The target is an OmpL47-type beta-barrel domain-containing protein from Actinomycetes, and the sequence shown may be only one domain of it.

Target sequence: MSVTESGAHTFAYRATDRAGNTSPVATLRFTVVSPEDDTTLPQVAAALTGTQDWAWNYVGSATVTLTASDVGSGLDKVEYSLDGQPFAVYTKPLKVDQPGAHVLSYRATDKAGNMVVGTAPFMIVEPAAE

The site combines strand residues (Ala45, Ala46, Ala47, Leu48, Thr65, Thr67, Ala68, Ser69, Ala101 and Pro121) with loop residues (Gln52, Trp54, Ala55, Trp56 and Tyr58). It is mostly small or greasy, with two exposed tryptophans and a few polar groups.

The binder is a nanobody, numbered sequentially along its chain rather than by an antibody scheme. In its starting form, the model gives no trustworthy placement on the target.

Starting binder: QVQLQESGGGTVQPGGSLKLSCSAAPESGIRILRYGWFRQAPGQEREFVAGIRVSDDKTYYADSVKGRFTISRDNAMNAVYLQMNSVKAEDTAVYYCAAEALFRSGGKDFKTIYWGQGTQVTVSS

Folding the sequences together gives this model.
Amino acid sequence: MSVTESGAHTFAYRATDRAGNTSPVATLRFTVVSPEDDTTLPQVAAALTGTQDWAWNYVGSATVTLTASDVGSGLDKVEYSLDGQPFAVYTKPLKVDQPGAHVLSYRATDKAGNMVVGTAPFMIVEPAAE
Amino acid sequence: QVQLQESGGGTVQPGGSLKLSCSAAPESGIRILRYGWFRQAPGQEREFVAGIRVSDDKTYYADSVKGRFTISRDNAMNAVYLQMNSVKAEDTAVYYCAAEALFRSGGKDFKTIYWGQGTQVTVSS
């Protein structure tokens, strides 16, 4: 399916596994804009999940999910850099399990070349003994 | 997205007091679960200072600030505060407001932490 009209669109979908089980309906919101007209920045955010302690540290590991959207010409790519490493293309959630302080840098680029950058600091601590 | 804006930072003498404020502007469909204050001194990692759980206003403090700092919030204003009393030189840092928020996407719940830009607190004579 392709959508070429400018403007905001909503796409609903669901999945069925090979045993016939159906997932709940999910919704994708997006906007179509001609690339030559797009001056709007994309949006990107990091969501971290995992068990946290009282001081907001992640115990054992944290999973990073990047969410991104573009109201203009659409997304080209989403990238990340953990702790100053070279940027890599984000394709799936990341599990980070090394103890200590971390800084995630992330960025989204749309098809017109507009880019937005963000950072997410977080701390991983080892689980308590026993 | 949640937009956070700190205010109230500045210079204070040892033993003095300062009150930090943070206003929160959550987008529709986002529910804030807890607020926190963190701080970062030059050359150090960002550290937890105080937190408050929105559901019951339970508060949490790092040992280094217990008895001196008080976190509170104003539900009507979507604001959170840090009352800093009996400040010490080691309290000098950039203070960050943070909000842990829940949003639902694709039938799943996601939690993330939103951060303010920070406000400088300097304890000096």

All structures and outcomes here are computed; nobody has made or tested these binders, so every effect on binding is a prediction. Each candidate carries swaps made on the template, the best design so far.

### Candidate 1: positions 98 and 103

Q: Both positions lie in CDR3. What happens with methionine in place of Ala98 and valine in place of Phe103?

A: The pair is predicted to weaken binding, so the template stays. Neither the template nor the candidate has a reliable pose, so no contact explains the result. Valine does give up an aromatic ring, but whether that matters here is unclear.

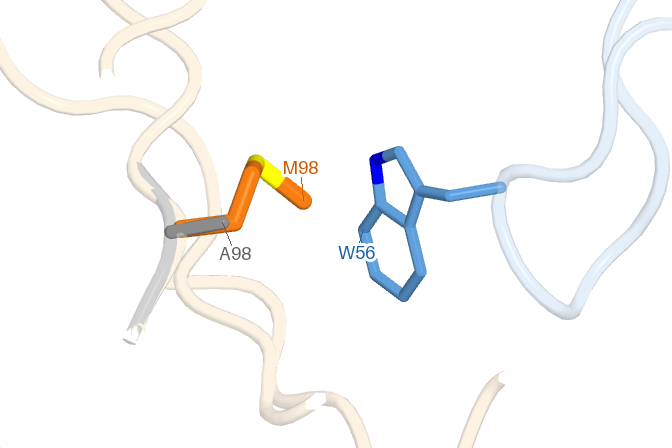
Methionine in place of Ala98, near the target's Trp56, with the old binder laid onto the new pose; the old side chain is gray, the new one orange and the target blue. Only one of the repeated predictions is pictured each time, with dashes for its possible hydrogen bonds; the description keeps to bonds found in a majority of the models.

### Candidate 2: positions 35 and 105

Q: What do histidine in place of Tyr35, in CDR1, and phenylalanine in place of Ser105, in CDR3, do together?

A: They are predicted to bind far more tightly, and this candidate becomes the template. A credible pose now appears. Phe105 lies against the target's Thr67, Ala68 and Ser69, while His35 only grazes Trp56. A large aromatic ring probably covers this patch better than a small, polar serine, though the two swaps are not separated.

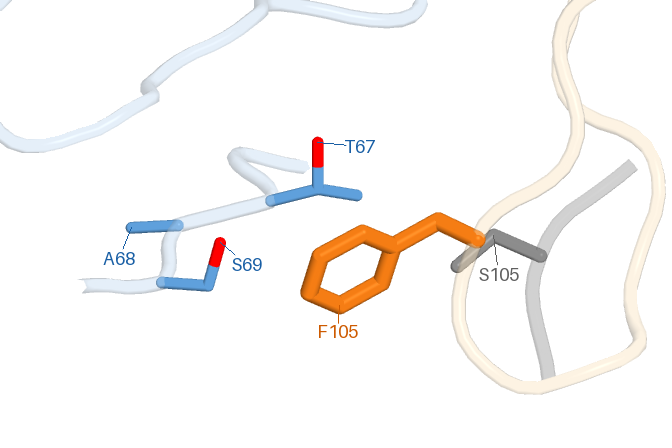
Phenylalanine in place of Ser105, with the target's Thr67, Ala68 and Ser69; the old binder is laid onto the new pose.

### Candidate 3: positions 103 and 110

Q: Two CDR3 rings each gain a hydroxyl: tyrosine in place of Phe103 and tyrosine in place of Phe110. What is the effect?

A: The pair is predicted to be helpful, and it is carried forward. Tyr103 keeps its predecessor's packing on the target's Ala45, Ala47 and Thr67 and adds a hydrogen bond to Thr67. Tyr110 covers Ala47, Thr65 and Thr67, just as Phe110 did. The new hydrogen bond is a likely reason for the gain, but neither swap is tested alone.

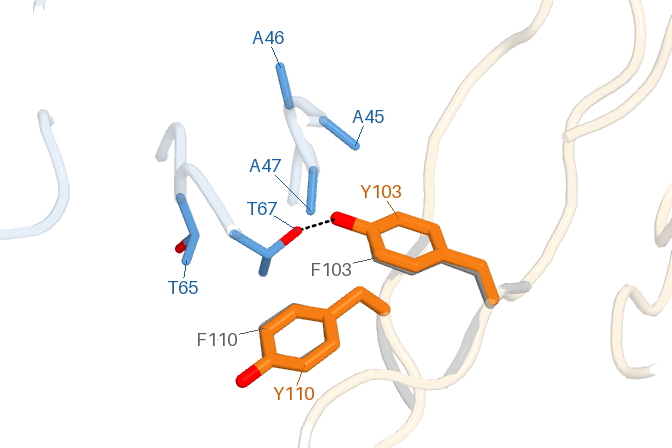
Tyrosine in place of Phe103 and of Phe110, with the target's Ala45, Ala46, Ala47, Thr65 and Thr67.

### Candidate 4: positions 34 and 113

Q: In the template, Arg34 (CDR1) hydrogen-bonds to the target's Gln52 and packs on Trp56, where Ile113 (CDR3) also rests. What follows from alanine in place of Arg34 and threonine in place of Ile113?

A: Binding is predicted to be far weaker, and the template is kept. Ala34 and Thr113 both still touch Trp56, but the bond to Gln52 is gone. The pose shifts, and the binder's Phe48 loses Trp56 as well. Alanine is too short and nonpolar to replace arginine's polar contact, which may contribute.

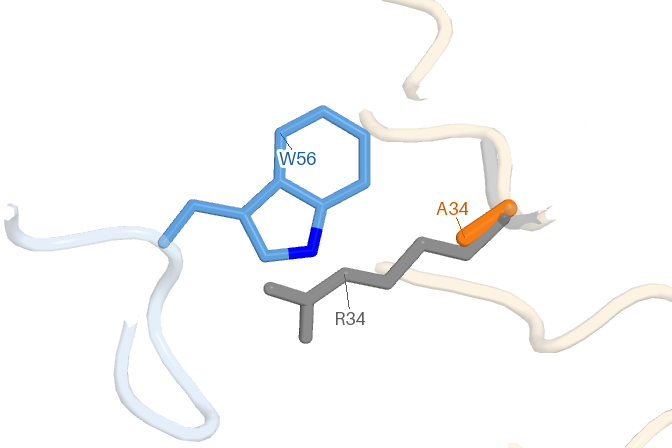
Alanine in place of Arg34, beside the target's Trp56.

### Candidate 5: positions 34 and 103

Q: How does the template fare with serine in place of Arg34 and proline in place of Tyr103?

A: This candidate is predicted to be very harmful to binding, and it is dropped. The model no longer places the binder reliably. At stake are Arg34's contacts with Gln52 and Trp56, and Tyr103's packing on Ala45, Ala47 and Thr67 with its hydrogen bond to Thr67. Both replacements are smaller and lack the original chemistry, but their shares of the loss cannot be divided.

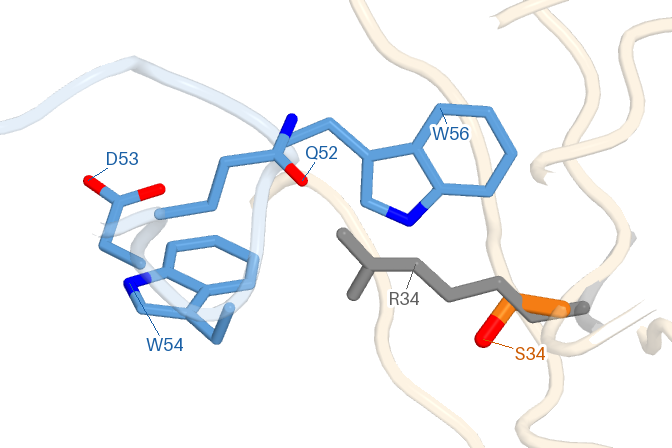
Serine in place of Arg34, with the target's Gln52, Asp53, Trp54 and Trp56.

### Candidate 6: positions 34 and 113

Q: Position 34 now keeps a positive charge, with lysine in place of Arg34, alongside threonine in place of Ile113. What changes?

A: The candidate is predicted to strengthen binding and becomes the template. Lys34 keeps both the hydrogen bond to the target's Gln52 and the packing on Trp56, and Thr113 stays on Trp56. The binder's Lys111 also gains a hydrogen bond to Gln52. Candidate 4 carried the same threonine, so the gap between the two comes from lysine versus alanine at position 34. A long, charged side chain appears to suit this spot.

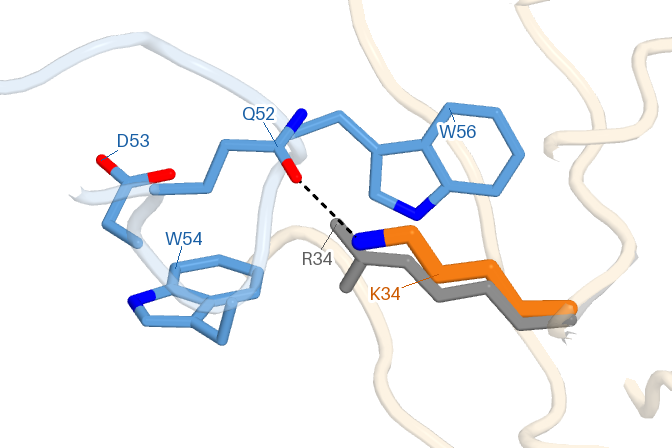
Lysine in place of Arg34, with the target's Gln52, Asp53, Trp54 and Trp56.

### Candidate 7: positions 36 and 99

Q: Gly36 (CDR1) and Ala99 (CDR3) make only slight contact with the target's Trp56. What does proline in place of Gly36 and proline in place of Ala99 do?

A: The double swap is predicted to weaken binding severely, so the template stands. The dependable pose disappears. Such small contacts hardly account for so large a loss; proline's rigidity may disturb the loops, but the contacts cannot show this.

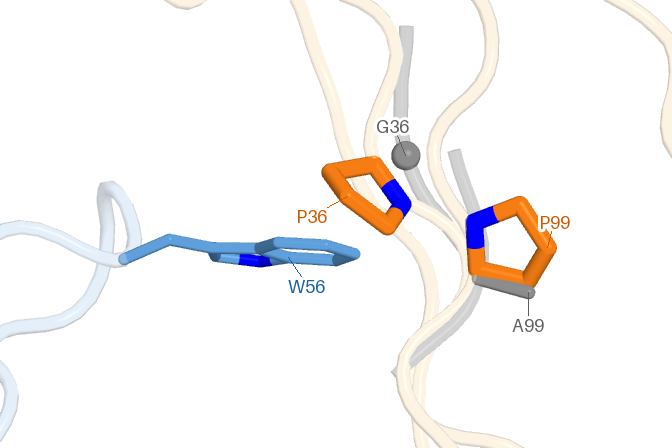
Proline in place of Gly36 and of Ala99, near the target's Trp56, with the variant laid onto the earlier pose.

### Candidate 8: positions 103 and 113

Q: Can leucine stand in place of Tyr103 while serine stands in place of Thr113?

A: The prediction is much weaker binding, and the template is unchanged. Tyr103 had packed on the target's Ala45, Ala47 and Thr67 and hydrogen-bonded to Thr67; Thr113 had rested on Trp56. No reliable pose remains. Leucine is greasy but has neither ring nor hydroxyl, a plausible part of the problem, although serine's role is unresolved.

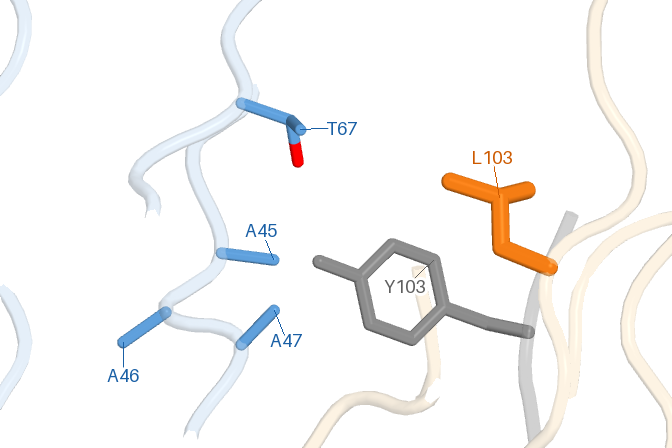
Leucine in place of Tyr103, with the target's Ala45, Ala46, Ala47 and Thr67.

### Candidate 9: positions 103 and 112

Q: What if arginine goes in place of Tyr103 and tryptophan in place of Thr112, whose side chain hydrogen-bonds to the backbone of the target's Ala46?

A: This candidate is predicted to bind far more weakly, and it is set aside. Trp112 covers the target's Ala45, Ala46, Ala47 and Thr67, but Arg103 holds no lasting contact. The pose shifts: the binder's Phe105 loses Ala68 and Ser69, and Tyr110 loses Ala47. Arg46 of the binder gains Pro121. The bulky tryptophan seems to buy its own contacts at its neighbors' expense.

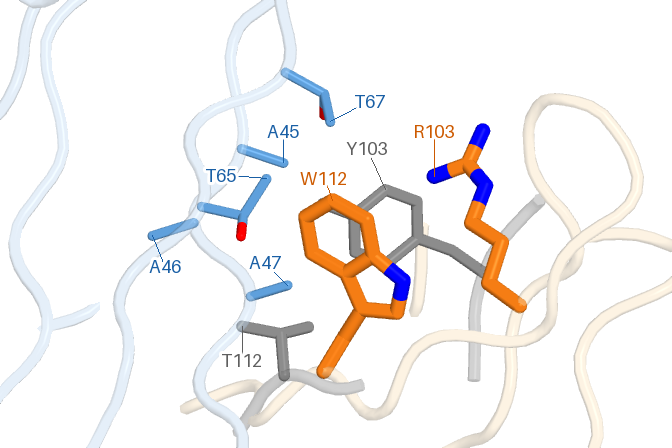
Tryptophan in place of Thr112 and arginine in place of Tyr103, with the target's Ala45, Ala46, Ala47, Thr65 and Thr67.

### Candidate 10: positions 103 and 105

Q: What is the result of histidine in place of Tyr103 and valine in place of Phe105?

A: The pair is predicted to be strongly harmful, so the template remains. The swaps affect neighboring contacts: Tyr103 on Ala45, Ala47 and Thr67, and Phe105 on Thr67, Ala68 and Ser69. The pose is no longer trustworthy. Valine is greasy but smaller than phenylalanine and not aromatic, so it may cover the patch poorly.

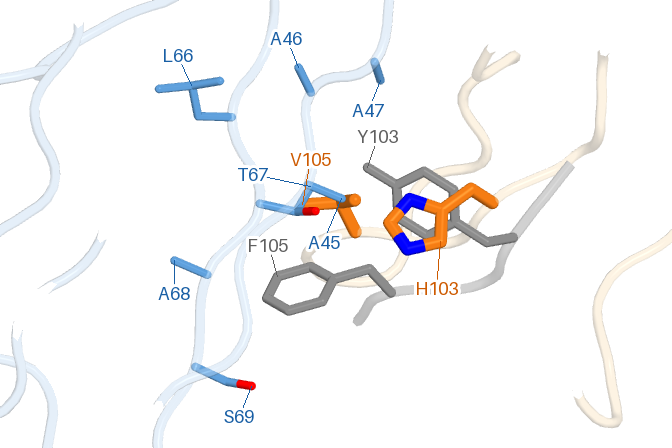
Histidine in place of Tyr103 and valine in place of Phe105, with the target's Ala45 to Ala47 and Leu66 to Ser69; the variant is laid onto the earlier pose.

### Candidate 11: positions 103 and 105

Q: Histidine again goes in place of Tyr103, now with glycine in place of Phe105. How does this compare with the template?

A: Binding is again predicted to be much weaker, and nothing is carried forward. Glycine has no side chain with which to cover Thr67, Ala68 and Ser69, a likely handicap. Because histidine is present in both this candidate and the previous one, its own effect stays hidden.

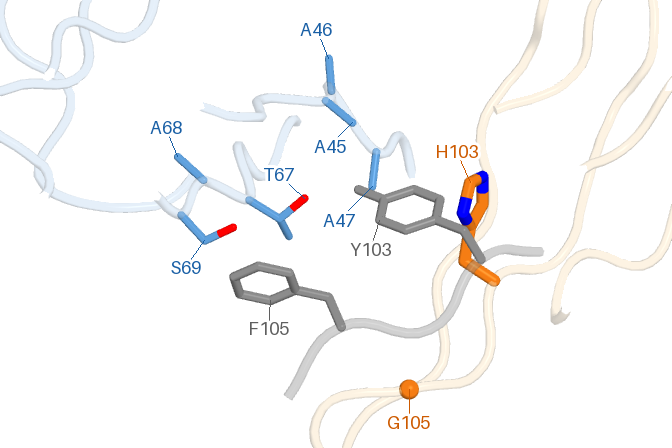
Histidine in place of Tyr103 and glycine in place of Phe105, with the target's Ala45, Ala46, Ala47, Thr67, Ala68 and Ser69; the variant is laid onto the earlier pose.

### Candidate 12: positions 34 and 110

Q: What do leucine in place of Lys34 and serine in place of Tyr110 do?

A: They are predicted to weaken binding greatly, and the template holds. Lys34 had joined a hydrogen bond to Gln52 with packing on Trp56, while Tyr110 had covered Ala47, Thr65 and Thr67. The model now lacks a firm pose. Leucine cannot supply the polar contact, and serine offers little surface; either could matter.

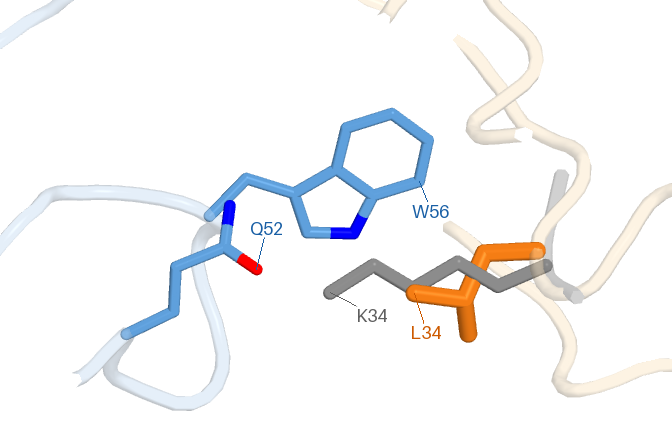
Leucine in place of Lys34, with the target's Gln52 and Trp56; the variant is laid onto the earlier pose.

### Candidate 13: positions 111 and 112

Q: Lys111 pairs backbone to backbone with the target's Leu48 and also hydrogen-bonds to Gln52. What happens with leucine in place of Lys111 and leucine in place of Thr112?

A: The outcome is predicted to be far weaker binding, and the template survives. No reliable pose is left. Leucine's side chain cannot hydrogen-bond, so it cannot replace Thr112's bond to the backbone of Ala46, a probable cost of the pair.

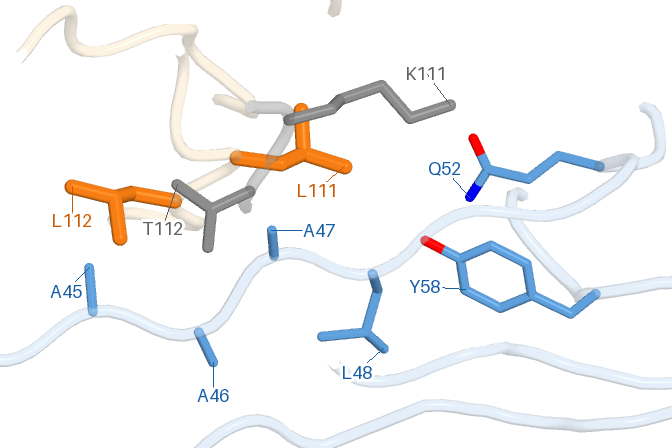
Leucine in place of Lys111 and of Thr112, with the target's Ala45, Ala46, Ala47, Leu48, Gln52 and Tyr58.

### Candidate 14: positions 60 and 105

Q: Tyr60, in CDR2, packs on the target's Trp54. What is the effect of methionine in place of Tyr60 and glutamate in place of Phe105?

A: The candidate is predicted to be severely harmful, and the template is retained. The confident pose is lost. Glutamate puts a negative charge where an aromatic ring had covered Thr67, Ala68 and Ser69, a likely mismatch. Methionine's share is unknown.

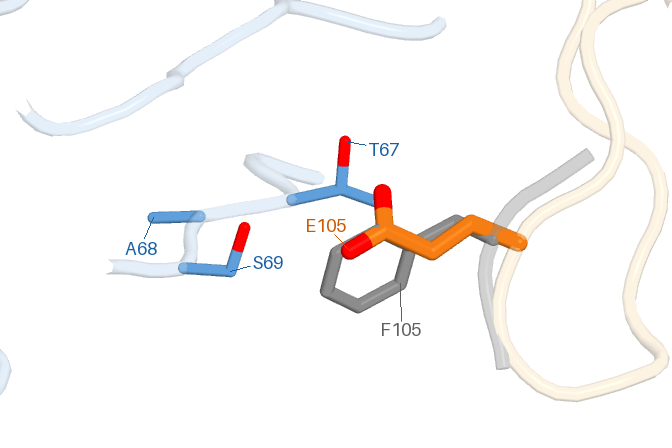
Glutamate in place of Phe105, with the target's Thr67, Ala68 and Ser69; the variant is laid onto the earlier pose.

### Candidate 15: positions 98 and 105

Q: Ala98 packs on the target's Trp56. How do proline in place of Ala98 and isoleucine in place of Phe105 perform?

A: They are predicted to bind much more weakly, so the template does not change. The pose is again unreliable. Isoleucine is greasy but lacks phenylalanine's flat ring, which may matter on this patch; proline may equally be at fault.

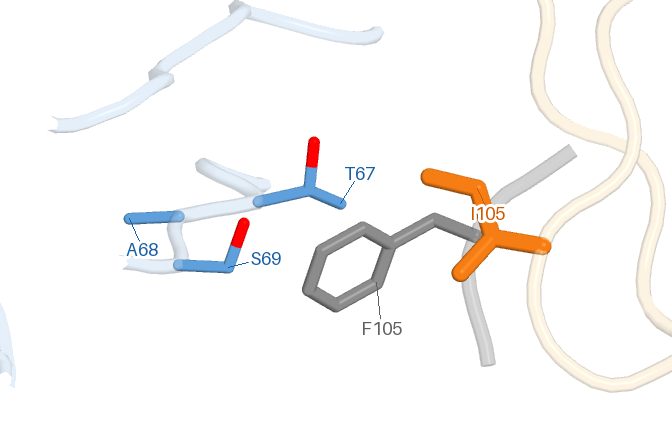
Isoleucine in place of Phe105, with the target's Thr67, Ala68 and Ser69; the variant is laid onto the earlier pose.

### Candidate 16: positions 34 and 111

Q: Both lysines that reach Gln52 are replaced, with tyrosine in place of Lys34 and threonine in place of Lys111. What follows?

A: Binding is predicted to drop sharply, and the template is kept. No dependable pose remains. Both swaps remove a positive charge and a long, flexible side chain near Gln52, which may explain part of the loss.

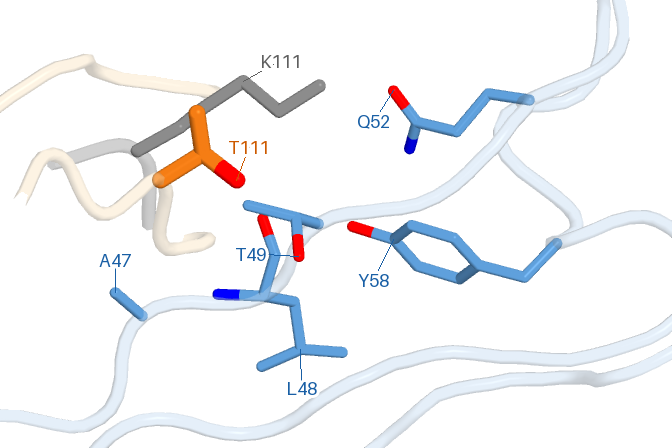
Threonine in place of Lys111, with the target's Ala47, Leu48, Thr49, Gln52 and Tyr58; the variant is laid onto the earlier pose.

### Candidate 17: positions 60 and 99

Q: What do asparagine in place of Tyr60 and tyrosine in place of Ala99 do?

A: The pair is predicted to be very harmful, and the template stays. The model loses its firm placement. Asparagine lacks the ring that Tyr60 set against Trp54, while tyrosine adds bulk where Ala99 only brushed Trp56. Either change could contribute.

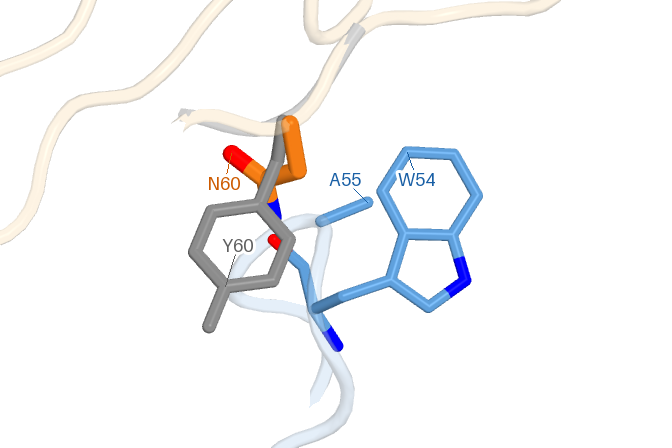
Asparagine in place of Tyr60, with the target's Trp54 and Ala55; the variant is laid onto the earlier pose.

### What this target wants from a binder

The best design overall is candidate 6, predicted to bind far more tightly than the start.

Final binder: QVQLQESGGGTVQPGGSLKLSCSAAPESGIRILKHGWFRQAPGQEREFVAGIRVSDDKTYYADSVKGRFTISRDNAMNAVYLQMNSVKAEDTAVYYCAAEALYRFGGKDYKTTYWGQGTQVTVSS

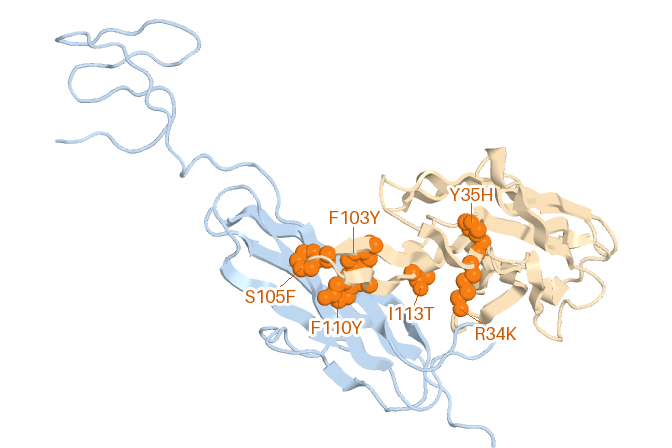
The whole final complex, with the target pale blue, the binder pale orange and the side chains that differ from the start as orange spheres.

The predictions favor aromatic side chains in CDR3 over the target's small strand residues. Position 105 favors phenylalanine: valine, glycine, glutamate and isoleucine all appear in far weaker candidates, though always with a second swap. Position 103 favors tyrosine, which packs and hydrogen-bonds to Thr67; phenylalanine is workable, while proline, leucine, arginine and histidine appear only in failing pairs. Position 110 accepts phenylalanine or tyrosine.

Near Gln52 and Trp56, position 34 favors a long, positively charged side chain. Lysine over alanine is the clearest comparison here, because the partner swap is the same. Position 113 accepts isoleucine or threonine. Keeping Lys111 and Thr112 preserves hydrogen bonds to Gln52 and to the backbone of Ala46, and Tyr60 keeps an aromatic ring on Trp54.

The predictions advise against proline at positions 36, 98 and 99, and against bulk at 99 or 112, with the caution that these swaps were never tried alone. The binder's Phe38, Glu45, Phe48, Glu100 and Trp115 also touch the target in the final model, but no swap tests them.